Substitutions in a nanobody directed at a bS18 N-acetyltransferase

The target is the [ribosomal protein bS18]-alanine N-acetyltransferase of a Cloacimonadota bacterium. The site spans its N-terminal strand, nearby strand and loop residues, and one face of a helix. All structures and binding outcomes here come from computed models of the complex, not from measurement.

Target sequence: MLTFRGIRKGDIERIVELEALCFEDPWPAEAFEIPDYQFSYVALEGDLIIGYIINIVALDEASIASIGIHPDFQRRGYASKLLRHTLRMFKEVGICKVFLDVRPSNRAARNLYLKHGFRYLGVRKGYYQSPPEDALVMAKIEGNNEIL

Starting nanobody (VHH, 125 residues): QVQLVESGGGSVQAGGSLRLSCAASGKFDDIDAMGWFRQAPGKEREGVAALLLNTRITYYADSVKGRFTVSLDNAKNTVYLQMNSLKPEDTALYYCAAASAVSDDVLGPEDYKYWGQGTQVTVSA

Predicted structure:
């Protein structure tokens, strides 16, 4: 059964490992030492951390900085469950604007975000470097809207 | 290990109020959620209210929303359940519980590893 909890400092080494398994251009380890893990989560199967989501929250806004699921646990809906958990937590505390950047070439992530009510807002030219690529900016904005 | 001790139970007339306390001790740093559960005679244990410790997000069963409030005194590692407008159907043994991680069903008892001994609440018509 998939469970979730807040990230603790002791999880960072494991999260770095997961990032390296998930991405060709992984964050360096020190990039995960953010000031506040309050709304960032690990996903667990039993006691094993198999996924993570890193969020940066300010006031009523959040940015999803990174999300990853261990390759052996992909294609089981786990990324969708982790994202849904995160968005529910955001809603409960009044975070009504959620932003992210995604590679246009990353169709799986784009489809995941669209499924969860994110819409395209714009483009950041030359945002990614390895390989070079623009970023699509996506947002989910809560309020009197119809989005989840 | 985490140890949980409930207090504040008792008997009250319908419409009355009670405040339950749950003092936690031990390796509290490993706990992400605390909750209140209840079990009436012949019934399954059910989730009443829960609180995520890092975000202070609260959850309530539909049957208690607007009447019960869960809160945390982080300095004392103590979770409270303020129970107002009590009804006879609230009569049960109330348990405090703690979990290191929870599923999307935060009020589900399955993820809670640590349990108190329970405190009786009896509401007279």
């Amino acid at each position: 059964m998939l469970t979730f909890r807040g990230i603790r400092k002791g999880d960072i080494e494991r999260i770095v490992e997961l990032e390296a398994l998930c991405f060709e251009d992984p964050w360096p380890a020190e990039a995960f030492e953010i000031p506040d893990y309050q709304f960032s989560y690990v996903a667990l199967e039993g006691d094993l951390i198999i996924g993570y989501i890193i969020n940066i929250v300010a006031l009523d806004e959040a940015s999803i900085a990174s999300i990853g699921i261990h390759p052996d646990f992909q294609r089981r809906g786990y990324a969708s469950k982790l994202l849904r958990h995160t968005l529910r937590m955001f809603k409960e505390v009044g975070i009504c604007k959620v932003f992210l950047d995604v590679r246009p070439s990353n169709r799986a992530a784009r489809n995941l975000y669209l499924k969860h009510g994110f819409r395209y807002l714009g483009v950041r030219k030359g945002y990614y470097q390895s390989p070079p690529e623009d970023a699509l900016v996506m947002a989910k904005i809560e309020g009197n809207n119809e989005i989840l | 290990q985490v140890q949980l001790v409930e207090s504040g139970g008792g008997s009250v007339q319908a419409g009355g109020s009670l405040r339950l306390s749950c003092a936690a001790s031990g390796k509290f740093d490993d706990i992400d959620a605390m909750g209140w559960f209840r079990q009436a005679p012949g019934k399954e244990r059910e989730g009443v209210a829960a609180l995520l410790l890092n975000t202070r997000i609260t959850y309530y069963a539909d049957s208690v929303k607007g009447r019960f409030t869960v809160s945390l005194d982080n300095a004392k590692n103590t979770v409270y359940l303020q129970m107002n407008s009590l009804k006879p159907e609230d009569t049960a043994l109330y348990y405090c519980a703690a979990a290191s991680a929870v599923s999307d069903d935060v009020l589900g008892p399955e993820d809670y590893k640590y349990w108190g001994q329970g405190t009786q609440v009896t509401v007279s018509a």

Numbering is sequential along each chain and follows no antibody scheme. In the starting model, binder CDR1 meets target Arg5, Gly6 and Arg8, while CDR2 lies against target Gln38, Phe39, Met89, Glu92 and Val93. In CDR3, Val102 forms a backbone-to-backbone hydrogen bond with target Phe4, and Asp104 engages basic residues on the helix. Each step modifies the best binder so far, called the parent.

The first step makes Ser103Asn + Asp104Pro in CDR3, and the variant is predicted to bind far more weakly than the parent. Ser103 originally grazes target residues Met1 to Phe4, while Asp104 forms salt bridges with target Arg84 and Arg88 and a hydrogen bond with His85. The variant cannot be placed reliably on the target. Proline removes the charge and restricts the backbone, but either substitution could be responsible.

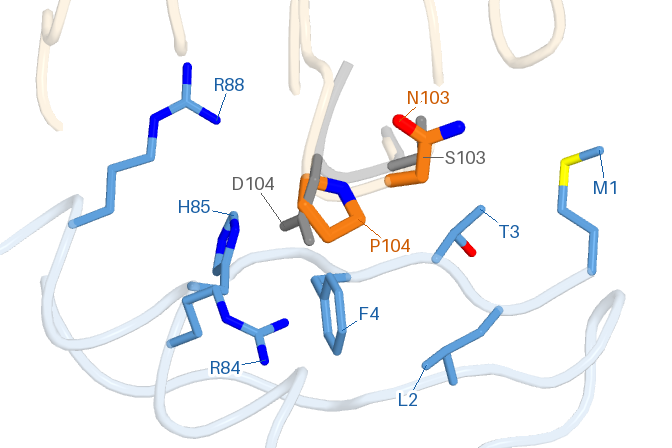
Ser103Asn + Asp104Pro, with old side chains in gray, new ones in orange, and target Met1 to Phe4, Arg84, His85 and Arg88 in blue. In every panel, a dashed line is a polar contact in that particular model; only those that persist from model to model count as bonds in the text.

Under Asp32Tyr + Thr55Met, predicted affinity moves upward. In CDR1, Asp32 rests on target Arg5 and hydrogen bonds to the Gly6 backbone, whereas Tyr32 lies against Phe4, Arg5 and Gly6 and hydrogen bonds to His85. In CDR2, Met55 extends the threonine's contact with target Phe39 to Gln38, Met89 and Val93. Binder Asn54, Tyr59 and Ser103 also gain contacts. Both larger side chains plausibly cover more nonpolar surface, though their contributions cannot be separated. The variant becomes the parent.

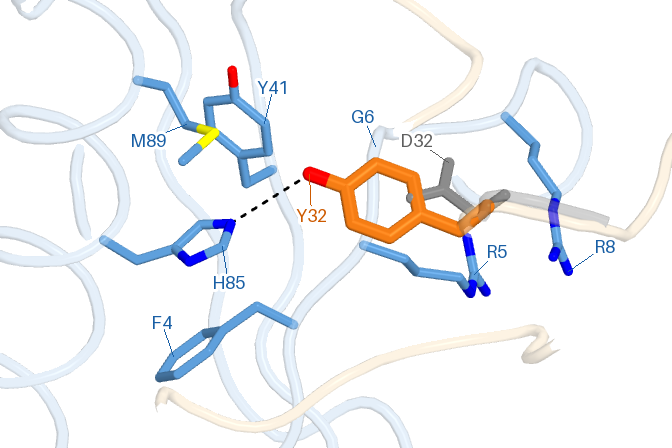
Asp32Tyr among target Phe4, Arg5, Gly6, Tyr41 and His85.

For Asp30Glu in CDR1, the computed verdict is a roughly equivalent binder. Either residue hydrogen bonds to target Arg8 through its own backbone, which probably explains why a longer side chain matters little. Asp30 is retained.

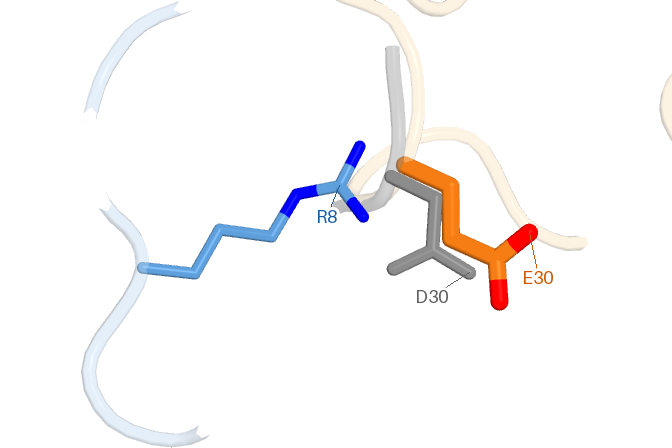
Asp30Glu beside target Arg8.

Compared with the parent, the CDR3 variant Ser100Tyr + Val102Tyr is predicted to bind much more weakly. Ser100 lightly contacts target Arg5 and Arg8, and Val102 holds the backbone bond to target Phe4. With both tyrosines, the model finds no dependable binding position. One or both rings may crowd a loop that needs to lie close to the target strand.

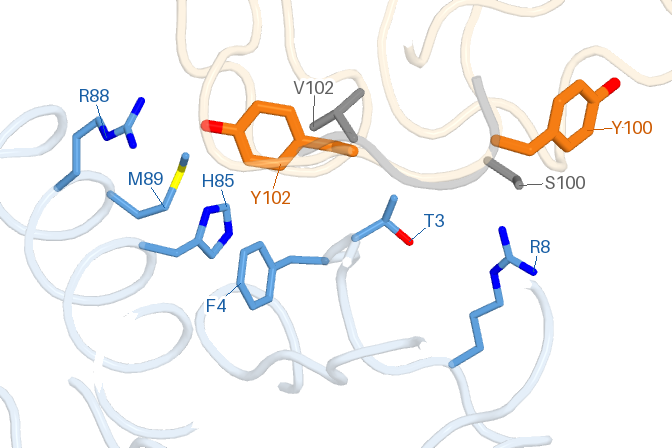
Ser100Tyr + Val102Tyr with target Thr3, Phe4, Arg8, His85, Arg88 and Met89.

With Ile57Thr in CDR2, modelled affinity hardly moves. Threonine keeps the isoleucine's contacts with target Met89 and Glu92 but loses Val93, while binder Asn54 gains a hydrogen bond to target Tyr41. The loss and gain may offset each other, and the parent is unchanged.

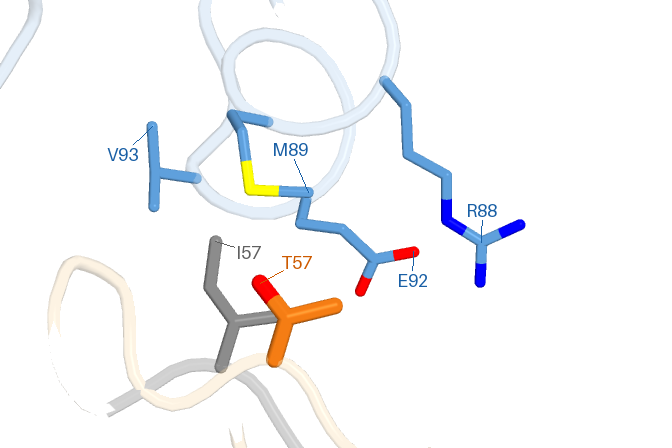
Ile57Thr facing target Arg88, Met89, Glu92 and Val93.

Asp29Leu + Tyr59Ala yields a severely impaired binder in the prediction. Asp29 in CDR1 only brushes target Arg8, whereas Tyr59 in CDR2 rests against target Arg88. Neither replacement keeps a steady contact, and binder Ser103 loses target Met1. Removing an aromatic ring from an arginine is a plausible cost, but an effect of Leu29 on CDR1 cannot be excluded.

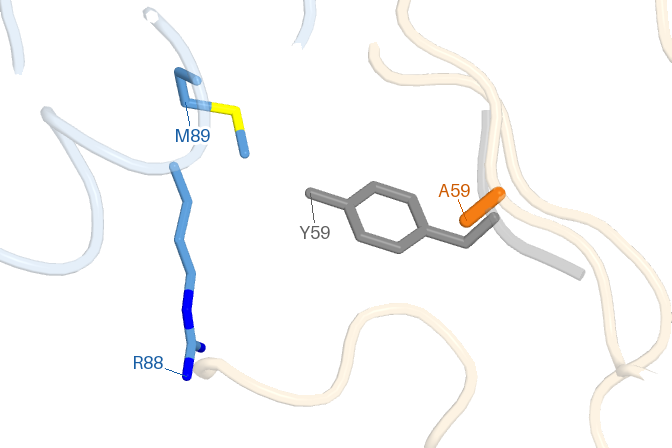
Tyr59Ala near target Arg88 and Met89.

Set against the parent, Asp104Ile is expected to bind more weakly. This CDR3 position trades its salt bridge with target Arg84 for packing against Phe4 and Arg84 and a backbone hydrogen bond to Arg88. Binder Tyr32 also loses target Phe4. Nonpolar contact apparently does not replace a negative charge beside this basic stretch of helix.

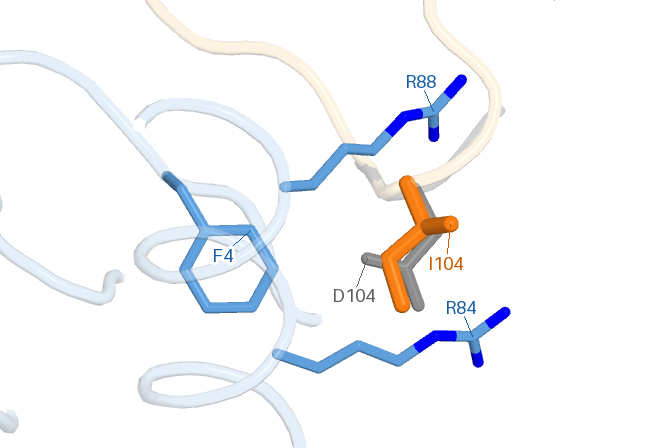
Asp104Ile with target Phe4, Arg84 and Arg88.

Under Tyr32Glu + Met55Ser, predicted affinity moves downward. Glu32 behaves like the original aspartate, touching target Arg5 and bonding to the Gly6 backbone without the tyrosine's links to Phe4 and His85. Ser55 only skims target Phe39 and Met89, which methionine covers. Binder Asn54 loses its bond to the target Gln38 backbone, and binder Tyr59 leaves target Arg88. This supports the value of the larger pair, again without separating them.

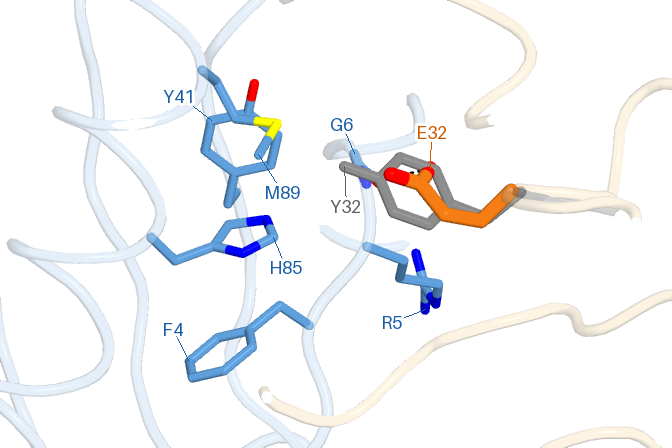
Tyr32Glu among target Phe4, Arg5, Gly6, Tyr41 and His85.

For Asp111Asn in CDR3, the computed verdict is an improved binder. Both residues make only marginal contact with target Met1 and Thr3, and binder Tyr32 loses its packing against target Phe4. The substitution removes a negative charge at the rim of the interface, but the contacts do not explain the gain. Asn111 is carried forward.

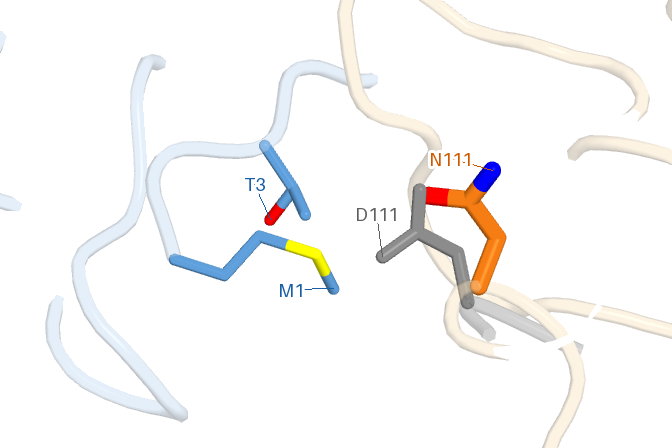
Asp111Asn near target Met1 and Thr3.

Gly108Ser and its parent are predicted to bind about equally. Neither residue at this CDR3 position contacts the target consistently, and the loop seems to tolerate a small side chain. Gly108 stays.

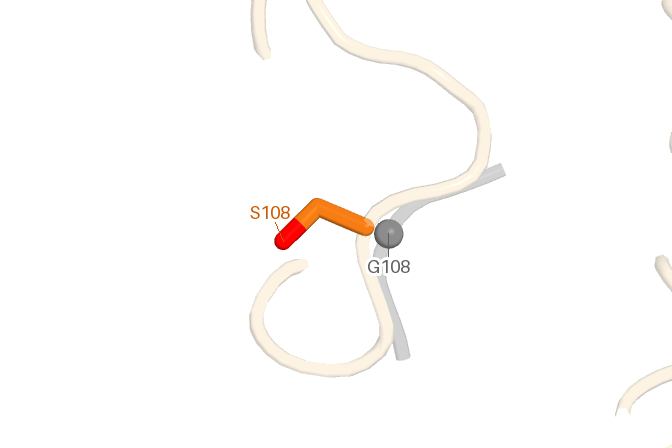
Gly108Ser, with no target residue close enough to be drawn.

With Leu52Val in CDR2, modelled affinity stays essentially level. Leucine touches target Met89, while the shorter valine has no steady target contact. That contact therefore seems dispensable in this parent, which keeps Leu52.

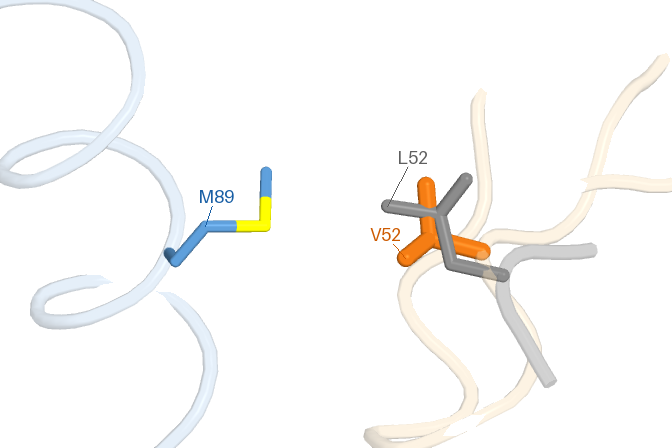
Leu52Val beside target Met89.

Ser100Thr gives a comparable binder in the prediction. Like serine, threonine only grazes target Arg5 and Arg8, so its extra methyl group appears to fit without contributing. The substitution is not kept.

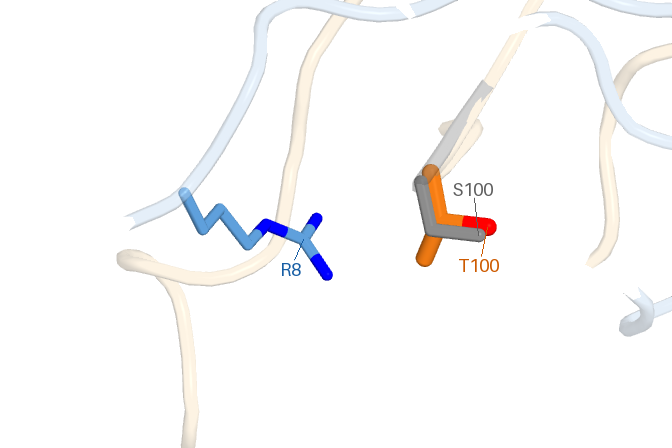
Ser100Thr beside target Arg8.

Relative to the parent, Ile57Arg is predicted to bind far more weakly. Arginine keeps the contact with target Glu92, without forming a salt bridge, and loses Met89. Binder Tyr32 also loses its hydrogen bond to target His85, and binder Met55 leaves target Val93. Since isoleucine and threonine both fit here, a long, charged side chain probably disturbs the close approach to the helix.

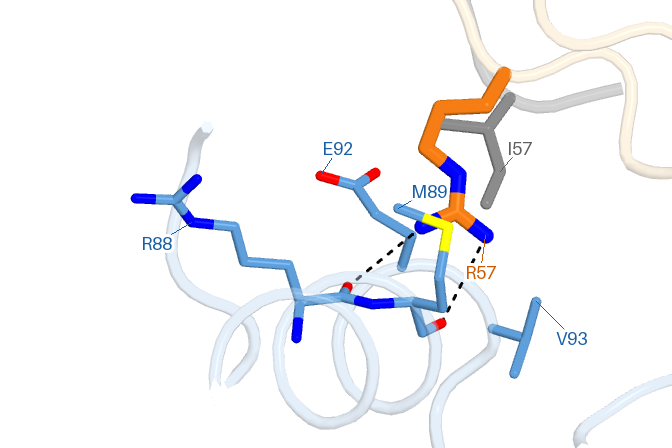
Ile57Arg facing target Arg88, Met89, Glu92 and Val93.

Under Tyr32Asn + Ser103Leu, computed affinity falls sharply. In the parent, Tyr32 lies on target Arg5 and bonds to His85, and Ser103 touches target Met1. The variant has no reliable docked arrangement. Asparagine may be too short to span strand and helix, and leucine may crowd the target's N-terminus, but this step cannot distinguish the two.

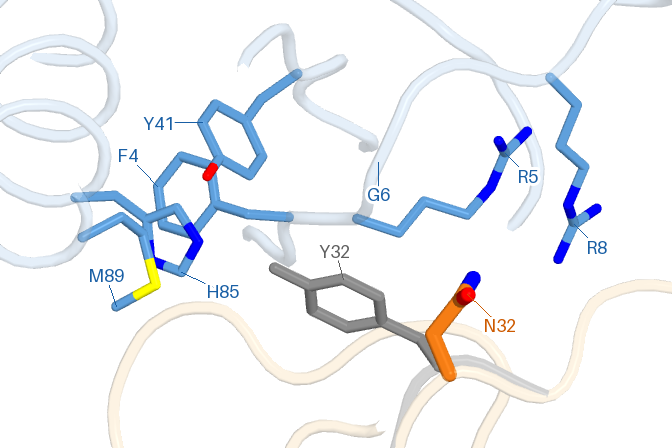
Tyr32Asn, overlaid on the parent's pose, with target Phe4, Arg5, Gly6, Tyr41 and His85.

For Leu52Val + Ile57Thr, the predicted verdict is an improved binder. Val52 now retains the leucine's contact with target Met89, and Thr57 adds target Arg88 to the isoleucine's Met89 and Glu92. Binder Tyr32 gains packing against target Phe4, Tyr41 and His85. Each substitution is about neutral alone, although Ile57Thr was tested before Asn111 was present. Together, the smaller side chains may let the binder settle closer to the helix. Both pass into the parent.

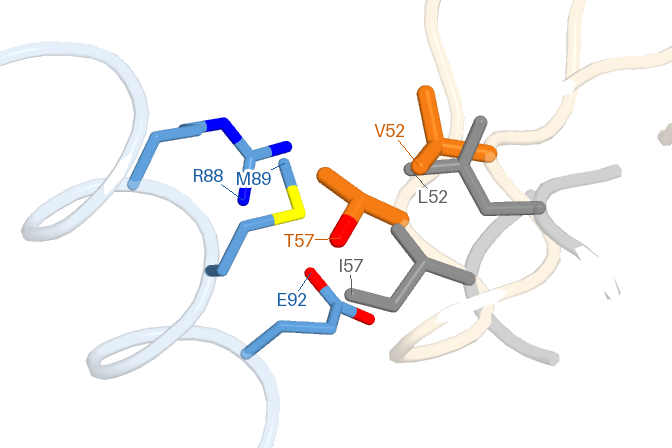
Leu52Val + Ile57Thr facing target Arg88, Met89 and Glu92.

Against this parent, Val52Phe + Met55Thr is expected to bind much more weakly. Val52 sits on target Met89, and Met55 spans target Gln38, Phe39, Met89, Glu92 and Val93. The variant's placement is too uncertain to assign contacts. Phenylalanine may overfill a space that accepts leucine or valine, and threonine lacks the reach of methionine; either or both could matter.

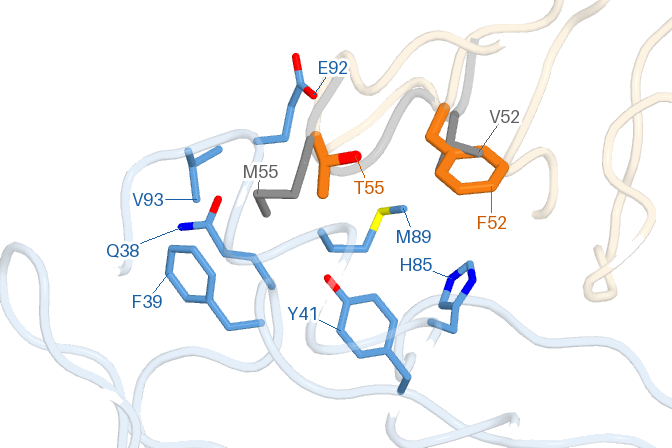
Val52Phe + Met55Thr, overlaid on the parent's pose, with target Gln38, Phe39, Tyr41, His85, Met89, Glu92 and Val93.

With Ala101Tyr in CDR3, predicted affinity drops steeply. Ala101 rests against target Arg5, next to the backbone bond between binder Val102 and target Phe4. The variant gives no well-defined complex, which suggests that a ring does not fit so near the strand.

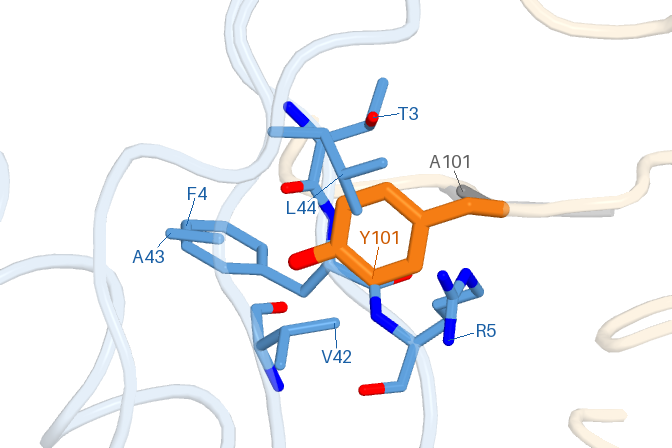
Ala101Tyr, overlaid on the parent's pose, with target Thr3, Phe4, Arg5 and Leu44.

Ser103Leu gives a severely impaired binder in the model. Serine lies against target Met1, whereas the leucine variant cannot be positioned with confidence, plausibly because the larger side chain pushes CDR3 off the strand. This substitution could thus account for the result of Tyr32Asn + Ser103Leu, leaving the effect of Asn32 unknown.

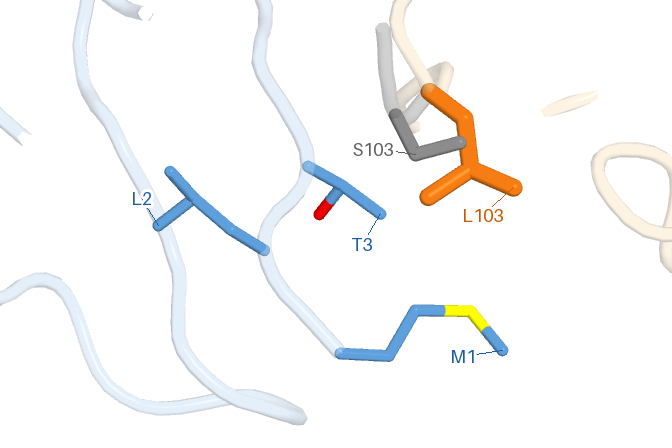
Ser103Leu beside target Met1, Leu2 and Thr3.

The best design overall carries Asp32Tyr + Leu52Val + Thr55Met + Ile57Thr + Asp111Asn. It is predicted to bind far better than the starting nanobody, and its interface is modelled with confidence.

Final sequence: QVQLVESGGGSVQAGGSLRLSCAASGKFDDIYAMGWFRQAPGKEREGVAALVLNMRTTYYADSVKGRFTVSLDNAKNTVYLQMNSLKPEDTALYYCAAASAVSDDVLGPENYKYWGQGTQVTVSA

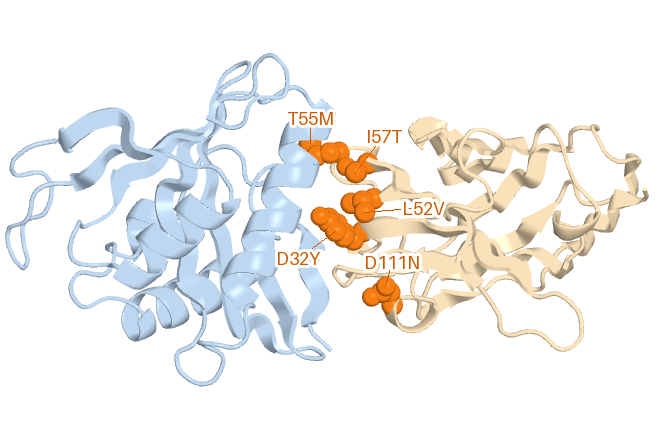
The final complex, with the target in pale blue, the binder in pale orange and side chains that differ from the start as orange spheres.

Against this target, the predictions favor a binder that covers the surface between the N-terminal strand and the helix. Binder position 32 suits a tyrosine, which packs against target Phe4, Arg5 and Tyr41 and hydrogen bonds to His85. Alongside it, position 55 suits a long, flexible, nonpolar side chain reaching target Phe39, Met89 and Val93. Compact residues at binder positions 52 and 57 are favored as a pair over target Met89, with binder Tyr59 retained against target Arg88. In CDR3, the models favor small residues at 101 and 103, flanking the Val102 backbone bond to target Phe4, and an acid at 104, which in the final design forms salt bridges with target Lys81 and Arg84. Asparagine is preferred to aspartate at binder position 111, for no evident structural reason.

The predictions disfavor bulk at binder positions 101 and 103, arginine at 57 and loss of the charge at 104. On the weaker evidence of paired substitutions, they also discourage aromatic rings at 52, 100 and 102, smaller polar residues at 32 and 55, and replacing Asp29 and Tyr59 together.